Scientist: How does a binder cover exposed aromatic and aliphatic side chains while also satisfying the charges and loop backbone beside them? That is the problem at this site on acylphosphatase from Anaeramoeba flamelloides.

The target sequence is: MTESVTKYFRAIGDVQGVFFRKTICLAAKFKGLVGGASNLSNGQVEFILTGKEDTISQLIKSIEKTKPLNNFGAEVIDVLEVKKGRDLESHQMTTLNVTSFSMLHTYI

The starting minibinder is: PLVPLSDEELKEFFASADDDDFRPSPGARRTAAARRRRARARRLFRAGGPASQRRFIRYVLRNLLGVEQ

Predicted structure:
Amino acid sequence: MTESVTKYFRAIGDVQGVFFRKTICLAAKFKGLVGGASNLSNGQVEFILTGKEDTISQLIKSIEKTKPLNNFGAEVIDVLEVKKGRDLESHQMTTLNVTSFSMLHTYI
Amino acid sequence: PLVPLSDEELKEFFASADDDDFRPSPGARRTAAARRRRARARRLFRAGGPASQRRFIRYVLRNLLGVEQ
């Protein structure tokens, strides 16, 4: 439970142009996770989460069940765990580990 | 309990919400509903400023993360 793991995901749905990456960034920071997300040319979003495995699993379940994810209508049809290439370096999140959160802007 | 973000913190968080957030890739969904969602997002963000930004955060905290305000 204390060991950090890194997992790679691909989000399929209405996930571009509707603040989906911002939504994932906010959720990850709130949960004390680190990671990143990138828009893919095929309309999907690839994202990474690093942190406690059960926290990652809980967030993925919430992303899959919450429709819409935000007040701009972002909506996921499916989230698939995948093996990651190197393209996520352009977008990174930072950790929000305090009782009040302070946001750092990151690209995923 | 959560402390609301300051206007400066909001500005910093949303500084990356530029053309990339409102310009989907060529492969993005092209349904009429998807286009309306993207148009609404662009319009509300431009018109609302800090109020729209705070509404976004509250929505995500409440509905995705289960945090009551």
């Amino acid at each position: 439970m204390t060991e950090s793991v890194t997992k790679y995901f691909r989000a399929i749905g209405d996930v571009q142009g509707v603040f989906f990456r911002k939504t994932i960034c906010l959720a990850a920071k709130f949960k004390g996770l680190v990671g990143g997300a990138s828009n893919l040319s095929n309309g999907q979003v690839e994202f990474i989460l690093t942190g406690k495995e059960d926290t990652i699993s809980q967030l993925i379940k919430s992303i899959e069940k919450t429709k819409p994810l935000n007040n701009f209508g972002a909506e996921v049809i499916d989230v698939l765990e995948v093996k990651k290439g190197r393209d996520l370096e352009s977008h990174q999140m930072t950790t929000l580990n305090v009782t009040s959160f302070s946001m750092l802007h990151t690209y995923i | 309990p959560l402390v609301p973000l300051s206007d400066e913190e909001l500005k910093e968080f949303f500084a990356s919400a530029d053309d990339d957030d409102f310009r989907p890739s060529p492969g993005a969904r092209r349904t009429a509903a998807a286009r309306r969602r993207r148009a609404r997002a662009r319009r509300l963000f431009r018109a609302g400023g800090p109020a729209s930004q705070r509404r976004f955060i509250r929505y995500v905290l409440r509905n995705l993360l289960g945090v009551e305000q």

Colleague: None of these binders has been made or assayed, so structures and binding effects alike are predictions.

Scientist: Each trial makes swaps in the best design so far. What about A28Q and S52F? Binder Ala28 grazes target Gln16, Asn42 and Gly43, and binder Ser52 grazes target Phe72.

Colleague: The pair is predicted to diminish binding. Gln28 hydrogen-bonds to the target's Gly13, Asp14 and Gln16, and Phe52 rests on its Phe72. The binder shifts, though, which may outweigh those gains.

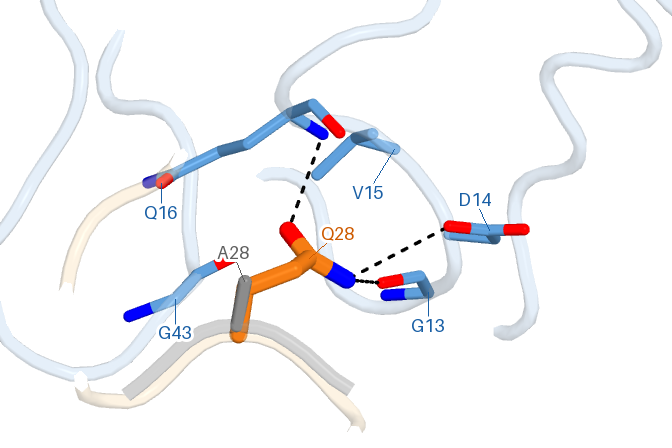
A28Q, old side chain gray and new orange, with target Gly13, Asp14 and Gln16 in blue. Dashes in these pictures mark polar contacts in a single prediction; the text goes by what most predictions agree on, which may be fewer bonds.

Scientist: And L64I with L65M, in helix 3? Leu64 sits against target Ser62, Ile63, Thr66 and Leu69, and Leu65 against target Ala27, Phe30 and Lys31.

Colleague: They are predicted to diminish binding. Met65 keeps its partners, but Ile64 packs only against target Leu69, with a backbone hydrogen bond to Ser62. Branching nearer the backbone may cost it reach.

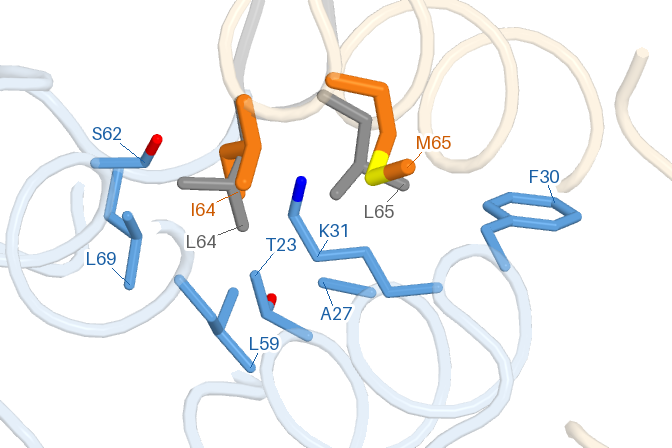
L64I and L65M with target Ala27, Phe30, Lys31, Ser62 and Leu69.

Scientist: What of A34D and L65I? Ala34 skims target Asp14, and Leu65 has those same three partners.

Colleague: Predicted binding is essentially unchanged, so neither stays. Asp34 finds no lasting contact, while Ile65 keeps all three, suggesting a tolerant position.

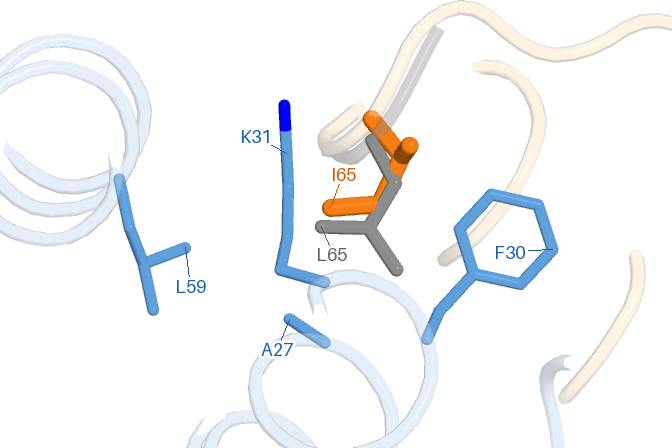
L65I with target Ala27, Phe30 and Lys31.

Scientist: How about L5I, E12D and D21E? Only Asp21 has steady contacts, a backbone hydrogen bond to target Gly17 and a salt bridge to Arg21.

Colleague: Binding is predicted to hold level, and the starting design stays. Glu21 keeps the bridge and Ile5 reaches target Lys29 and Phe30. Binder Val60 loses some packing, perhaps offsetting the gains.

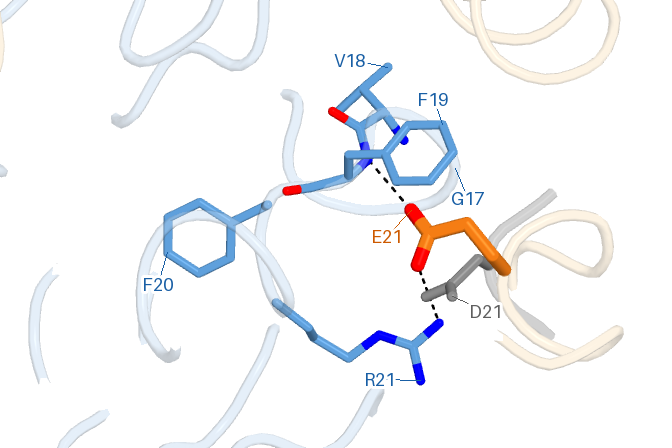
D21E with target Gly17, Phe19 and Arg21.

Scientist: Then L5M, Q53K and I57V? Ile57 lies on target Leu26, and the others have no steady partner.

Colleague: This set is predicted to boost binding and carries forward. Met5 meets target Phe30, Val57 still covers target Leu26, and Lys53 stays free. Flexible methionine against an aromatic ring plausibly helps, but no swap is isolated.

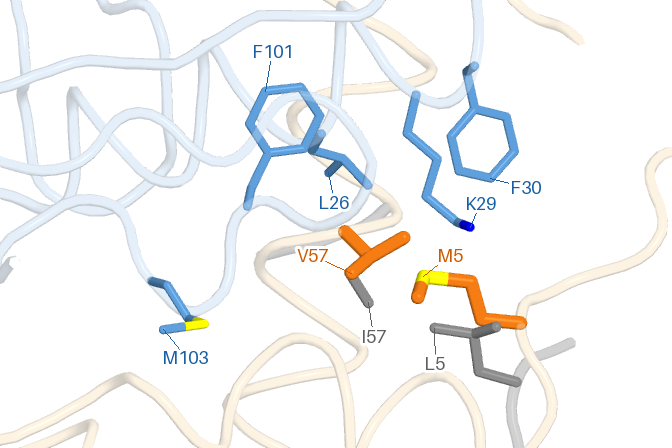
L5M and I57V with target Leu26, Lys29 and Phe30.

Scientist: What about A17V, D18S, P50M and Y59W? Ala17 brushes target Lys22, Tyr59 lines target Leu69, Asn70 and Asn71, and the other two lack steady contacts.

Colleague: Together they are predicted to boost binding, and all are kept. Val17 packs against target Phe19 and Lys22, while Trp59 adds target Pro68. Ser18 and Met50 remain unengaged, so broader nonpolar coverage is the likely reason.

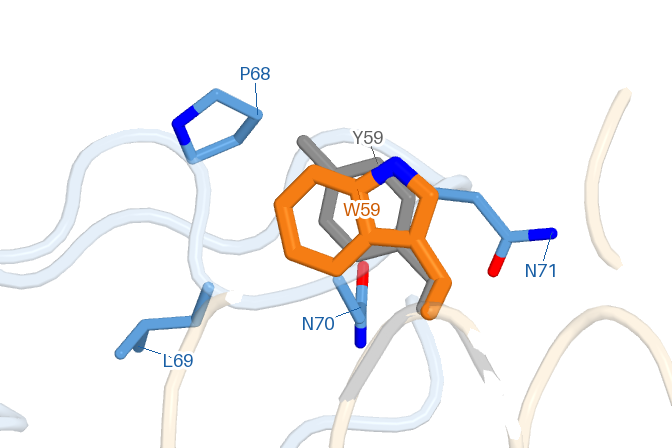
Y59W with target Pro68, Leu69, Asn70 and Asn71.

Scientist: And F13D, R37H, A41W and S52I? Phe13 covers target Lys22, Cys25 and Leu26, Arg37 pairs with target Asp14, and Ala41 touches target Phe19 and Phe72. Ser52 is free.

Colleague: These are predicted to diminish binding sharply. Asp13 trades its packing for a salt bridge to target Lys22, His37 loses its bridge, and Trp41 exchanges target Phe19 for Asn71. A new charge pair probably cannot repay such losses.

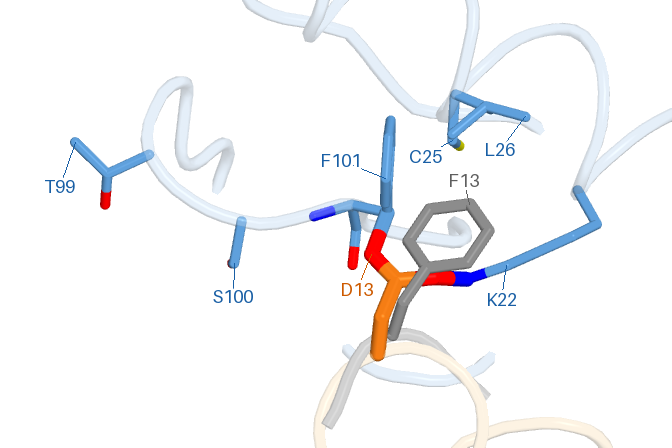
F13D with target Lys22, Cys25 and Leu26.

Scientist: What happens with R29Y, R40Q, F45Q and L61I? In order, the old residues meet the target's Gly13 and Asp14, its Asn71 backbone, its Phe19 and its Phe30.

Colleague: The prediction is diminished binding. Tyr29 hydrogen-bonds to target Gln16 but gives up a salt bridge to Asp14. Gln40 loses its hydrogen bond and Gln45 hardly reaches target Phe19, while Ile61 keeps its partner. Any of those losses could matter.

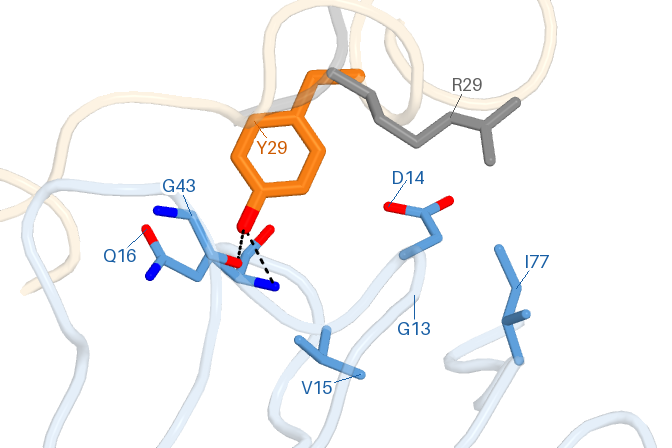
R29Y with target Gly13, Asp14 and Gln16.

Scientist: How do F13N, F14M and F22N fare? Phe13 covers the target helix around Lys22, and the other two rings touch target Phe19.

Colleague: They are predicted to diminish binding greatly. Asn13 hydrogen-bonds to target Lys29, Met14 disengages, and Asn22 contacts target Gly17 and Phe19. Small polar groups seem a poor exchange for aromatic surface here.

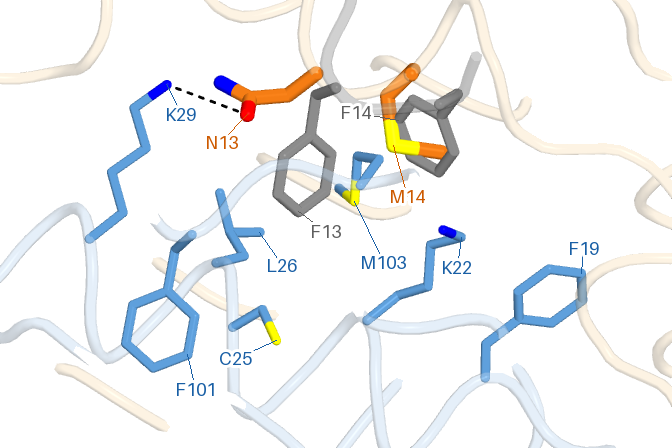
F13N and F14M with target Phe19, Lys22, Leu26 and Lys29.

Scientist: And F14L, A41I and R55N? Phe14 and Ala41 share target Phe19, the alanine also meets target Phe72, and Arg55 skims target Asn71.

Colleague: Predicted binding is much diminished. Leu14 loses contact, Ile41 lies against target Val18 and Phe72, and the binder moves. Both positions let go of target Phe19, a plausible cause.

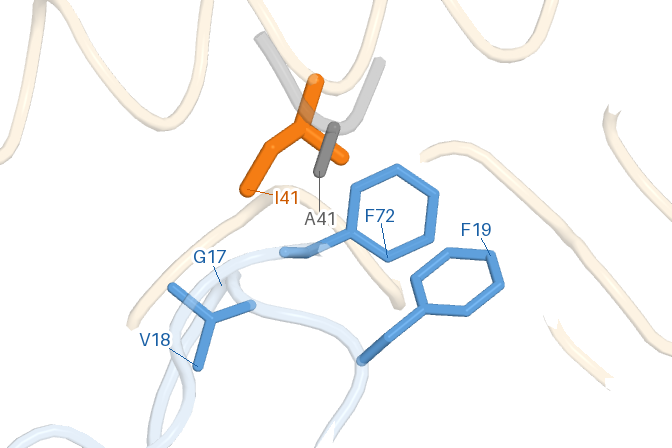
A41I with target Val18, Phe19 and Phe72.

Scientist: What about S25K, F45A, R55Q and L64Y? Ser25 hydrogen-bonds to target Gln16, Leu40, Ser41 and Gly43. Phe45 touches target Phe19, Arg55 grazes target Asn71, and Leu64 nestles by target Ile63.

Colleague: This combination is predicted to diminish binding severely. Lys25 packs along the target loop but loses serine's side-chain hydrogen bonds, and the other three have no steady contact. The damage is probably shared among several patches.

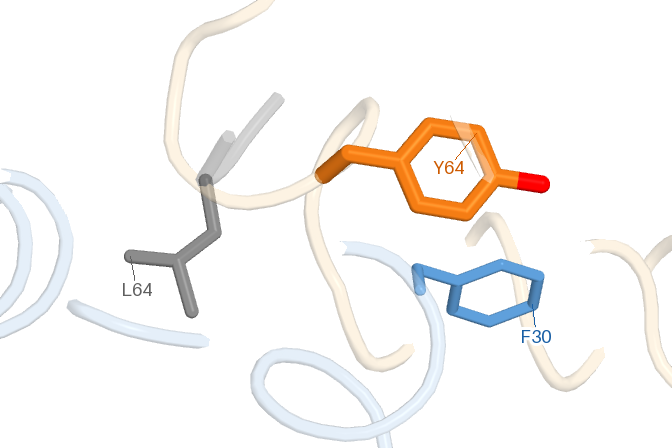
L64Y near target Phe30, with the old binder overlaid on the new pose.

Scientist: Then A28L and R40L? Ala28 lightly touches target Gln16, Asn42 and Gly43, and Arg40 hydrogen-bonds to the backbone of target Asn71.

Colleague: The two are predicted to diminish binding. Leu28 settles on target Gly43, which loses its bond to binder Ser25, and Leu40 has no partner. Lost hydrogen bonds may outweigh the added packing.

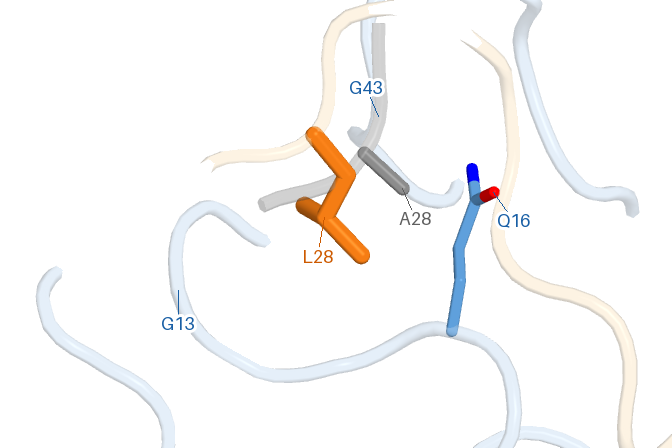
A28L with target Gly13, Gln16 and Gly43.

Scientist: What do R37Y and L64V do? Arg37 bridges to target Asp14, and Leu64 spans target Ser62, Ile63, Thr66 and Leu69.

Colleague: Diminished binding is predicted. Tyr37 rests on target Phe72 and Gly73 without the bridge. Val64 shows the same reduced packing as isoleucine did, which hints that leucine's shape matters.

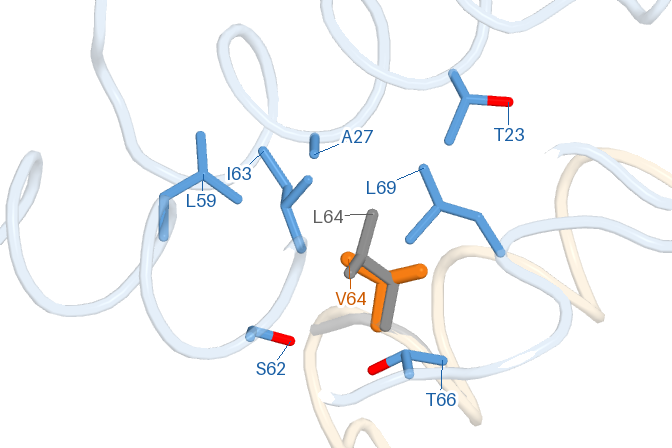
L64V with target Ser62, Ile63, Thr66 and Leu69.

Scientist: And S16Y, R37A and F56E? Ser16 hydrogen-bonds to target Lys22, Arg37 has its bridge, and Phe56 contacts target Phe19, Lys22, Thr23, Leu26, Asn70 and Phe72.

Colleague: They are predicted to diminish binding steeply. Glu56 reaches only target Asn71 and Phe72, Ala37 cannot form the bridge, and Tyr16 bonds through its backbone. A carboxylate probably suits this largely nonpolar center poorly.

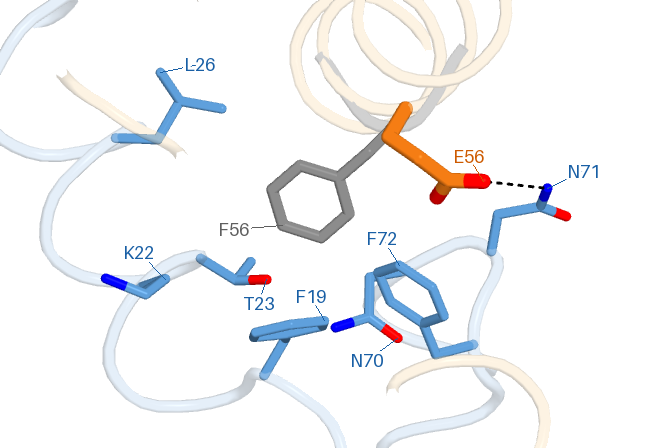
F56E with target Phe19, Lys22, Leu26, Asn71 and Phe72.

Scientist: How about F13I, D21E and A41Y? Phe13 lies across the target helix, Asp21 engages target Arg21 and Asn97, and Ala41 adjoins target Phe19 and Phe72.

Colleague: The trio is predicted to diminish binding by a wide margin. Ile13 retains only its backbone hydrogen bond, and Tyr41 leaves target Phe19, suggesting poor fit at both. Glu21 loses the salt bridge, though it kept it earlier, so context seems to matter.

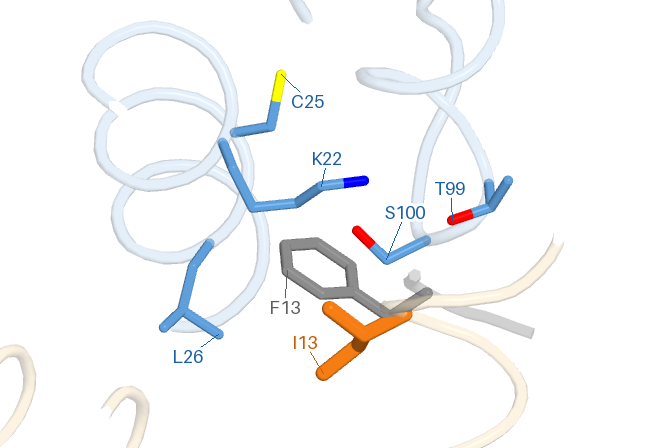
F13I with target Lys22, Cys25 and Leu26.

Scientist: What of F22V, R38N and L65V? The old residues touch, respectively, the target's Phe19, its Gly17, and its Ala27 and Lys31.

Colleague: Predicted binding stays about the same, and the swaps are dropped. Both valines keep those partners, and Asn38 hydrogen-bonds to the backbone of target Gln16 and Gly17. Smaller side chains apparently suffice here.

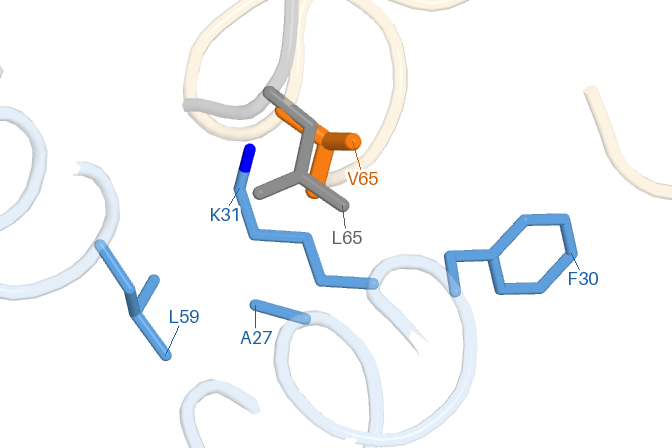
L65V with target Ala27, Phe30 and Lys31.

Scientist: And L2A with V67I? Neither loop residue has a steady contact in the best design so far.

Colleague: The pair is predicted to boost binding and is kept. Ala2 stays free, Ile67 just brushes target Phe30, and binder Leu64 gains a backbone hydrogen bond to target Ser62. These contacts do not clearly explain the gain.

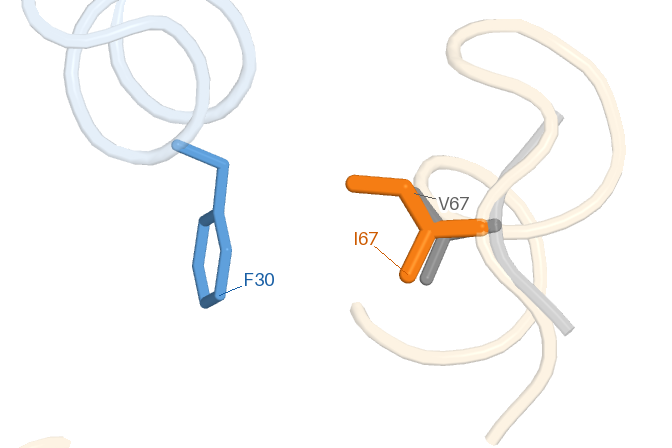
V67I with target Phe30.

Scientist: What about P1Q and A32P, where neither old residue has a lasting target contact?

Colleague: They are predicted to leave binding much as it is, and are not adopted. Neither new residue engages the target, which may be why.

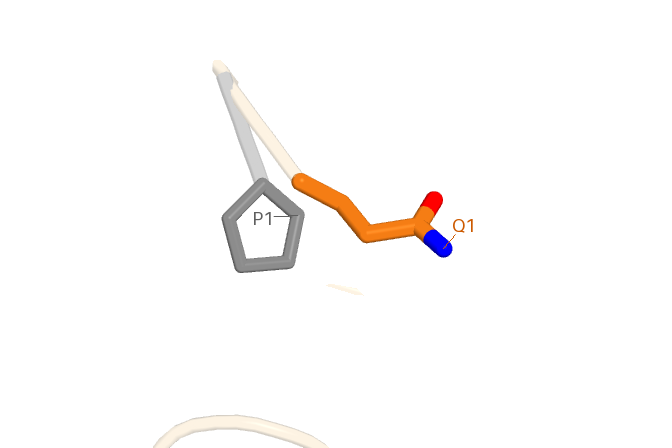
P1Q, with no target residue near enough to draw.

Scientist: Which design comes out best overall?

Colleague: The one carrying L2A, L5M, A17V, D18S, P50M, Q53K, I57V, Y59W and V67I. Together these are predicted to boost binding greatly over the start, and the interface is modelled with confidence.

Its sequence is: PAVPMSDEELKEFFASVSDDDFRPSPGARRTAAARRRRARARRLFRAGGMASKRRFVRWVLRNLLGIEQ

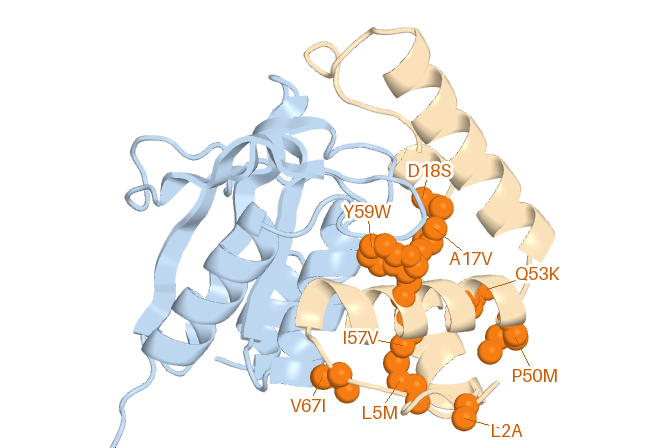
The final complex, target pale blue and binder pale orange, with side chains that differ from the start as orange spheres.

Scientist: So what does this target want from a binder?

Colleague: Because the swaps come in groups, individual roles are inferred. The predictions favor an aromatic core: binder Phe13 over target Lys22, Cys25 and Leu26, binder Phe56 in the center, and binder Phe14 and Phe45 around target Phe19. They favor a small alanine at binder position 41, beside target Phe19 and Phe72, and leucine at 64, reaching target Ile63 and Thr66. Extra nonpolar coverage from binder Met5, Val17 and Trp59 accompanies predicted gains.

Around that core, they favor binder Ser25 for hydrogen bonds to the target loops, binder Arg29 and Arg37 for salt bridges to target Asp14, and binder Arg40 for the backbone of target Asn71. Binder positions 22, 38 and 65 look more forgiving. The predictions argue against removing the core rings, enlarging position 41, putting beta-branched residues or tyrosine at 64, and giving up those arginines for extra packing.